An isoleucine on a loop of the target, a DinB family protein from Bacillaceae, sits at the heart of this site, where side chains from the first and third helices of an 81-residue minibinder gather around it.

Target sequence: MDQKEVLLEQMITCHEQKNWFVPLTVALEGVSADQAMWKEGDSNSIWEIVNHLTFWNERYLKFFKGGPLPQGKVVNDDTFDLSKVNDSNEEWVTAVSHLCNIMSEWIAVVKESDQDKLYSIAHIEYGTSWSSMIANFNTHNAYHIGQIVQIRKIQGIWDSSAGVN

Starting binder: SKEYLPREDFEIIFPELLEFVDYLTGGKLEKVTEEELEEILKKSIALLTEKLKGLGYSPEAARNQAAFVVSMYLEPENFYP

Structure prediction before any mutation:
Amino acid sequence: MDQKEVLLEQMITCHEQKNWFVPLTVALEGVSADQAMWKEGDSNSIWEIVNHLTFWNERYLKFFKGGPLPQGKVVNDDTFDLSKVNDSNEEWVTAVSHLCNIMSEWIAVVKESDQDKLYSIAHIEYGTSWSSMIANFNTHNAYHIGQIVQIRKIQGIWDSSAGVN
Amino acid sequence: SKEYLPREDFEIIFPELLEFVDYLTGGKLEKVTEEELEEILKKSIALLTEKLKGLGYSPEAARNQAAFVVSMYLEPENFYP
Repeated sequence: MDQKEVLLEQMITCHEQKNWFVPLTVALEGVSADQAMWKEGDSNSIWEIVNHLTFWNERYLKFFKGGPLPQGKVVNDDTFDLSKVNDSNEEWVTAVSHLCNIMSEWIAVVKESDQDKLYSIAHIEYGTSWSSMIANFNTHNAYHIGQIVQIRKIQGIWDSSAGVN
Repeated sequence: SKEYLPREDFEIIFPELLEFVDYLTGGKLEKVTEEELEEILKKSIALLTEKLKGLGYSPEAARNQAAFVVSMYLEPENFYP
């Protein structure tokens, strides 16, 4: 199994194919807007985590595809912010669909990429390659999927038959 | 034509970027105003764009890769979760 196949296996596991943890599609299945907005104290809600995942995965997908940089400053805490989001069920369904489409596109563009692109520079710090950056996104995505499942468990809305343990 | 940034090209342009920014700021990048930083960013992107075109990049690819590298260096907060 070459490096590209390993990366794709991780990406698919995070997106729609169950492995030793549930993918994003399973973690979000059946969650309503009200359940997505629920939060305990200063913890992030499921919807805030979806917003955050969408922001960083979409941003770096655009960089991977070679487009122009977006204008403006980024504050990481603001990537979770929902103060400007309509909290309707329609907006929630749209948010989930958008994130899933971003993940599908990531898988598609990596499948179409050659090794020279995957070894090219993705970040200035120590000349980090795109292969290393994609691996970083795979672990970051898995981390937040775990948080989503845990929030569902805390709310009593996790169906144990859907997950691994 | 080149569309992505291999390590060998990065190793050519990144030291040049560091030297140019050091020249523009007198070694005091942390003391520049936001307006000065925007000017430094524009000049640095222009410099690296020409360097990359000289390495065989199309004008569009050179511009986008230059902006990517310069912005990561000068505005790193825009690239970290």

That isoleucine is the target's Ile124. The binder's N-terminal end lies along the target's Ile121, and its C-terminal tail reaches Trp56, Tyr60 and Phe63. All structures and effects on binding described here are computed, and none has been tested by experiment. Each design makes its changes in the parent sequence, the best binder so far, and is compared with it.

## Design 1: N78S

Q: Would N78S be a predicted gain or loss for binding?

A: Neither one. In the binder's tail, Ser78 keeps the hydrogen bonds that Asn78 makes to the target's Arg59 and Val74, giving up only the packing against Lys73. Each bond involves a backbone partner, which may be why a smaller polar side chain suffices. The parent stays.

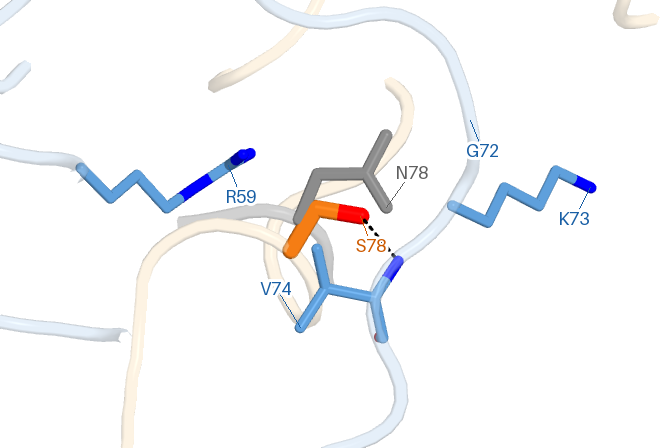
Close-up of N78S near Arg59, Lys73 and Val74, with the old side chain gray, the new one orange and target residues blue. In every panel, a dashed line is a polar contact in that particular model; the text follows the consensus of the predictions, so the two can differ.

## Design 2: F79L

Q: Is the F79L variant expected to bind better or worse than the parent sequence?

A: Far worse. The binder's Phe79 lies against the target's Phe63 and Leu69. Leu79 keeps the backbone hydrogen bond to Tyr60 but loses that packing. The binder's Phe68 picks up Tyr60 and Leu69, while its Ala67 loses Leu69 and its Asn78 loses Arg59. Leucine is probably too small to replace the ring on this hydrophobic patch, and Phe79 stays.

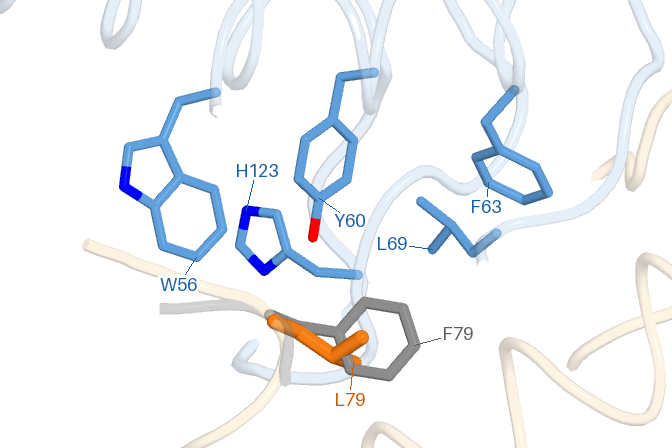
F79L beside the target's Tyr60, Phe63 and Leu69.

## Design 3: R7F+A67L

Q: Is binding predicted to be lost with R7F+A67L?

A: Yes, it declines sharply. Arg7, in the binder's first helix, packs against the target's Ile121 and Gly127 and hydrogen-bonds to the Gly127 backbone, whereas Phe7 only grazes Ile121. In the third helix, Leu67 meets the target's Leu69 as Ala67 does. Either bulky newcomer could fit poorly, and the pair does not reveal which. Neither is kept.

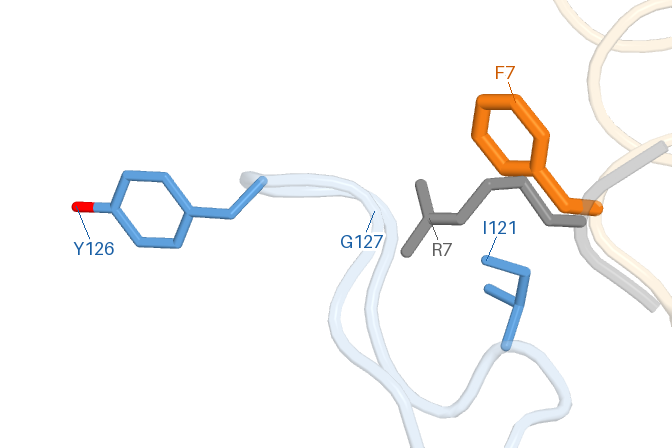
R7F beside the target's Ile121, Tyr126 and Gly127.

## Design 4: M72Y

Q: Suppose M72Y were present. Would the modelled binder become a poorer one?

A: Yes, much poorer. Met72, in the binder's third helix, rests on the target's His123 and Ile124. Tyr72 keeps both, hydrogen-bonds to His123 and reaches Glu125. Elsewhere, the binder's Phe68 gains Leu69 and its Pro81 gains His140, but its Phe79 leaves Phe63. The rigid ring may displace the tail where flexible methionine does not, so added contacts need not mean a better fit. Met72 stays.

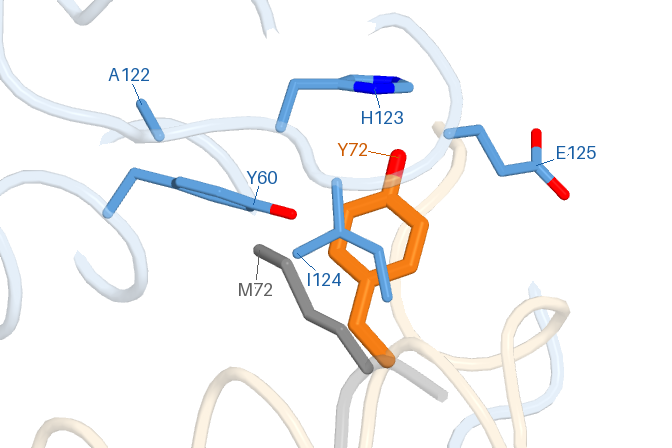
M72Y beside the target's His123, Ile124 and Glu125.

## Design 5: L5E+Y80K

Q: Is L5E+Y80K a predicted gain-of-affinity pair?

A: No, it greatly reduces predicted affinity, and the binder cannot be placed reliably on the target. In the parent, Leu5 packs on the target's Ile121 and pairs with it backbone to backbone, while Tyr80 packs on His123 and hydrogen-bonds to Glu125. A charge next to hydrophobic Ile121 could be costly, but the two effects cannot be separated. Both changes are dropped.

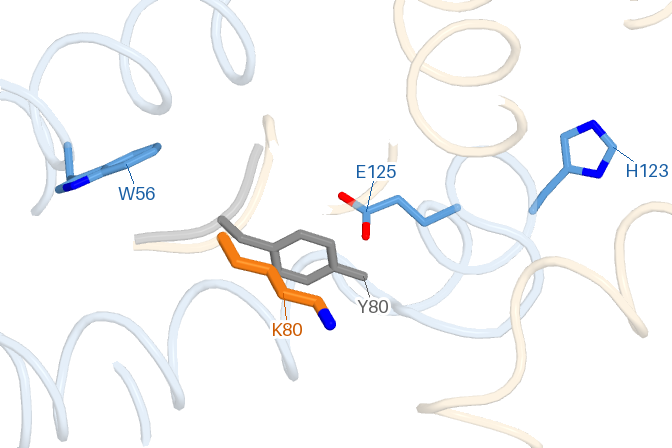
Y80K beside the target's Trp56, His123 and Glu125.

## Design 6: Y4R+Y80M

Q: Would Y4R+Y80M be a gain or a loss for computed binding?

A: A loss. Tyr4, in the binder's N-terminal loop, spreads over the target's Asp116, Lys117 and Ser120, and Arg4 keeps only the latter two. Met80 gives up His123 and Glu125 and merely brushes Trp56 and Asn76. With contact thinning at both ends, neither change can be singled out. The parent stays.

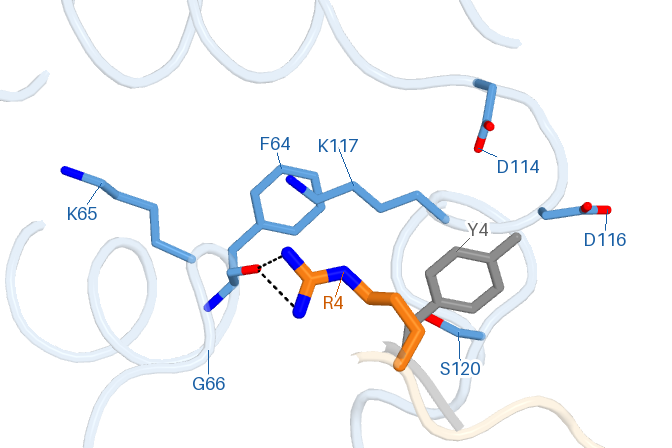
Y4R beside the target's Asp116, Lys117 and Ser120.

## Design 7: R7I

Q: Would the R7I variant be predicted to bind better or worse than the parent sequence?

A: Neither; about the same. The binder's Ile7 still packs on the target's Ile121 but loses Gly127, hydrogen bond included. That bond appears dispensable, so its loss alone is unlikely to explain R7F+A67L. Arg7 stays.

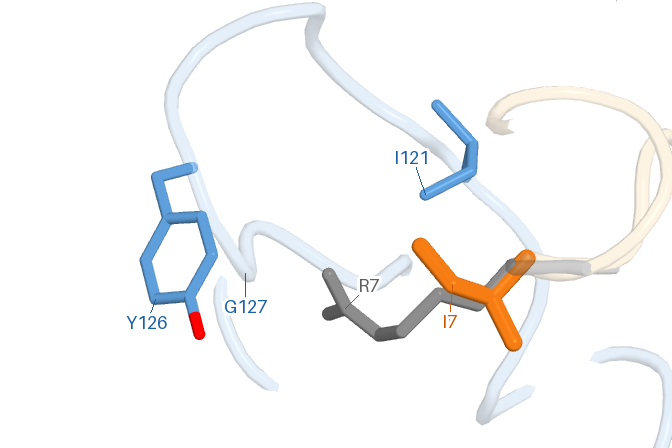
R7I next to the target's Ile121 and Gly127.

## Design 8: R7K

Q: Is modelled binding lost with R7K?

A: No, it is preserved. Like isoleucine, the binder's Lys7 keeps the target's Ile121 and lets go of Gly127. Arginine, lysine and isoleucine all offer aliphatic carbons to Ile121, which seems to matter more here than charge. The parent is unchanged.

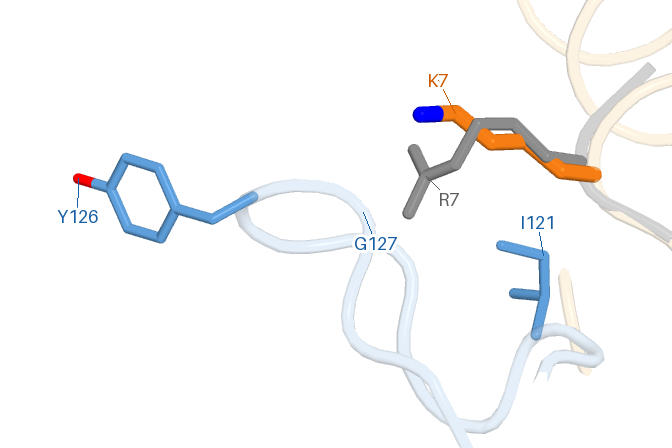
R7K with the target's Ile121, Tyr126 and Gly127.

## Design 9: Y4Q

Q: Suppose Y4Q were present. Would this binder be expected to become a poorer one?

A: Yes, a poorer one. The binder's Gln4 holds only the target's Lys117, losing Asp116 and Ser120, and its Arg7 slips off Ile121. Tyrosine's broad ring probably steadies this end of the binder better than a slender polar chain does, which also fits Y4R+Y80M. Tyr4 stays.

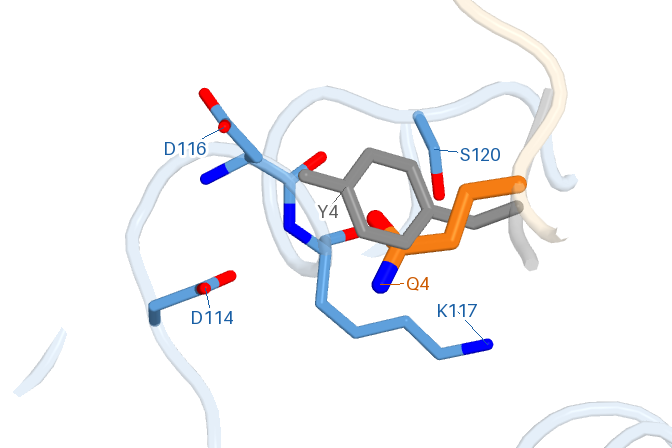
Y4Q near the target's Asp116, Lys117 and Ser120.

## Design 10: P6T+Y80S

Q: Is P6T+Y80S a gain-of-affinity pair in the predictions?

A: Yes, predicted affinity improves. Thr6, like Pro6 in the binder's N-terminal loop, hardly meets the target. Ser80 gives up His123 and Glu125 and just skims Trp56, while the binder's Tyr4 loses Asp116 and Ser120. The contacts do not explain the gain, and neither change can claim it alone, though Tyr80 is evidently not essential. Both changes enter the parent sequence.

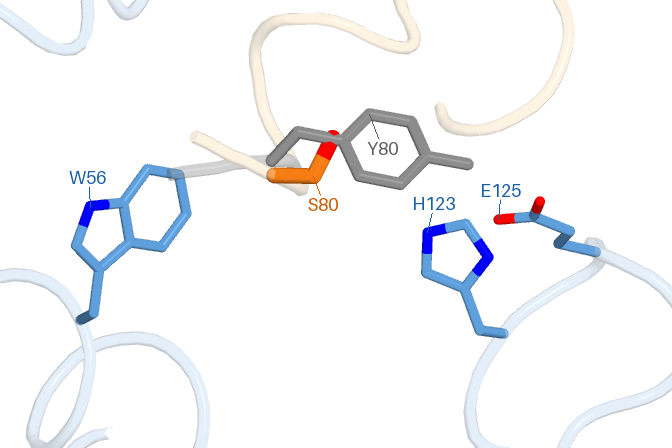
Y80S with the target's Trp56, His123 and Glu125.

## Design 11: P81M

Q: Would P81M be a gain or a loss for predicted binding?

A: Neither one. Pro81, the binder's last residue, packs on the target's Trp56 and Asn76. Met81 keeps Trp56 and trades Asn76 for Phe137 and His140. A mobile chain end may profit little from the longer reach. Pro81 stays.

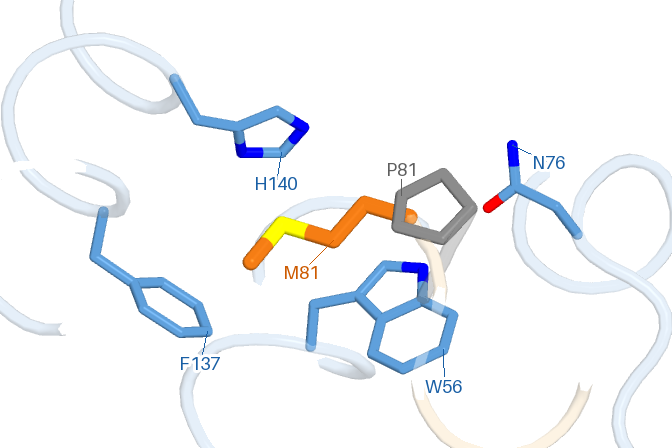
P81M among the target's Trp56, Asn76, Phe137 and His140.

## Design 12: F14I

Q: Is the F14I variant computed to bind better or worse than the parent sequence?

A: Neither; about the same. Phe14, in the binder's first helix, packs on the target's Ile124, which Ile14 scarcely reaches. The binder's Tyr4 regains Asp116 and Ser120, and its Arg7 stops packing on Gly127. The ring's contact seems to add little, but with no improvement the change is not kept.

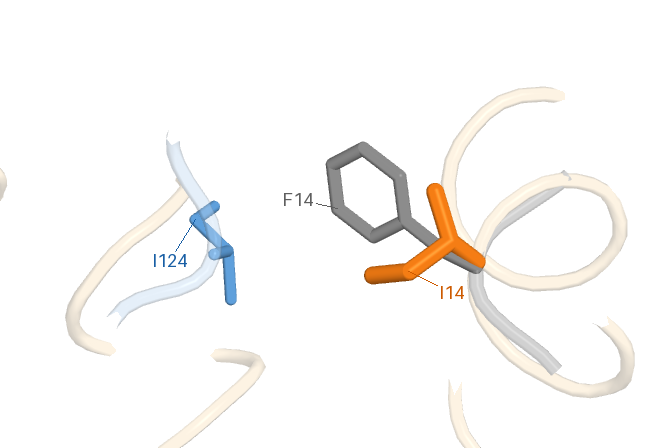
F14I near the target's Ile124.

## Design 13: F14L+E77L

Q: Is binding expected to be lost with F14L+E77L?

A: Yes, it falls steeply, and no dependable bound arrangement emerges. In the parent, Phe14 meets the target's Ile124, and Glu77, in the tail, only lightly contacts Trp56, Lys73 and Val74. Losing a negative charge near the target's Lys73 might matter, but this design cannot divide the blame. Neither change is carried forward.

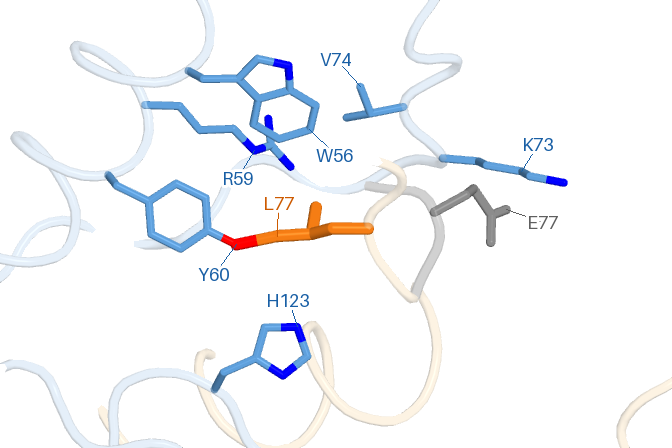
E77L near the target's Trp56, Lys73 and Val74.

## Design 14: F68R

Q: Suppose F68R were present. Would the predicted binder become a poorer one?

A: No, a better one. Phe68, in the binder's third helix, packs on the target's Phe63 and Ala122. Arg68 keeps the Phe63 packing but not that on Ala122, and the binder's Tyr4 recovers Asp116 and Ser120. Arginine's long stem can cover a ring while its polar tip may suit the nearby loop backbone, although these contacts do not settle the cause. F68R joins the parent sequence.

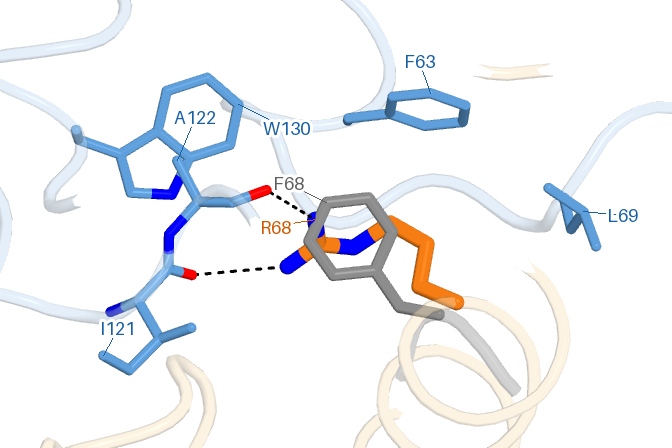
F68R beside the target's Phe63, Ile121 and Ala122.

## Design 15: F14L

Q: Is F14L a predicted gain-of-affinity substitution?

A: Yes, predicted affinity improves. The binder's Leu14 gives up the target's Ile124 and makes no lasting target contact, while its Arg7 gains a hydrogen bond to the Tyr119 backbone. The benefit may be indirect: leucine is smaller than phenylalanine and suits a helix better than isoleucine, which brought no gain. This casts suspicion on E77L in the earlier pair, though that parent lacked Arg68. F14L is kept.

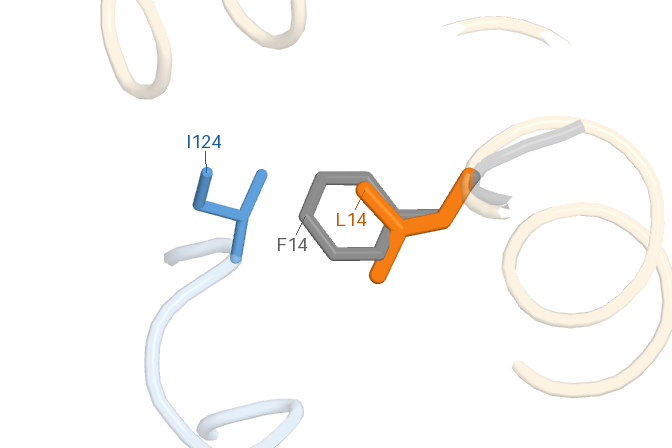
F14L near the target's Ile124.

## What the target wants

The best design carries P6T+F14L+F68R+Y80S. It is predicted to bind far better than the starting binder, with a confidently modelled interface.

Final binder: SKEYLTREDFEIILPELLEFVDYLTGGKLEKVTEEELEEILKKSIALLTEKLKGLGYSPEAARNQAARVVSMYLEPENFSP

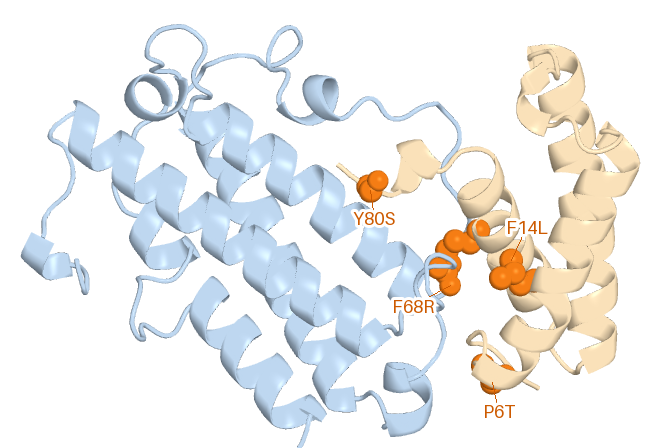
The whole final complex, with the target pale blue, the binder pale orange and side chains that differ from the start as orange spheres.

The predictions favor hydrophobic cover for the target's Ile121 and Ile124, supplied by the binder's Leu5, Phe10, Val69, Met72 and Tyr73, with an aliphatic stem at position 7. They favor aromatic rings at binder position 79, against the target's Phe63 and Leu69, and at position 4, against Asp116, Lys117 and Ser120. Position 72 prefers flexible methionine, and position 14 leucine. Position 68 prefers arginine, which in the final model packs on the target's Phe63 and hydrogen-bonds to the backbone of Ile121 and Ala122. Binder positions 78 and 81 tolerate the alternatives tried, and position 80 needs no ring, at least alongside Thr6.

The predictions argue against F79L, M72Y and Y4Q. They also disfavor R7F+A67L, L5E+Y80K, Y4R+Y80M and F14L+E77L, although the individual changes responsible in those pairs remain uncertain.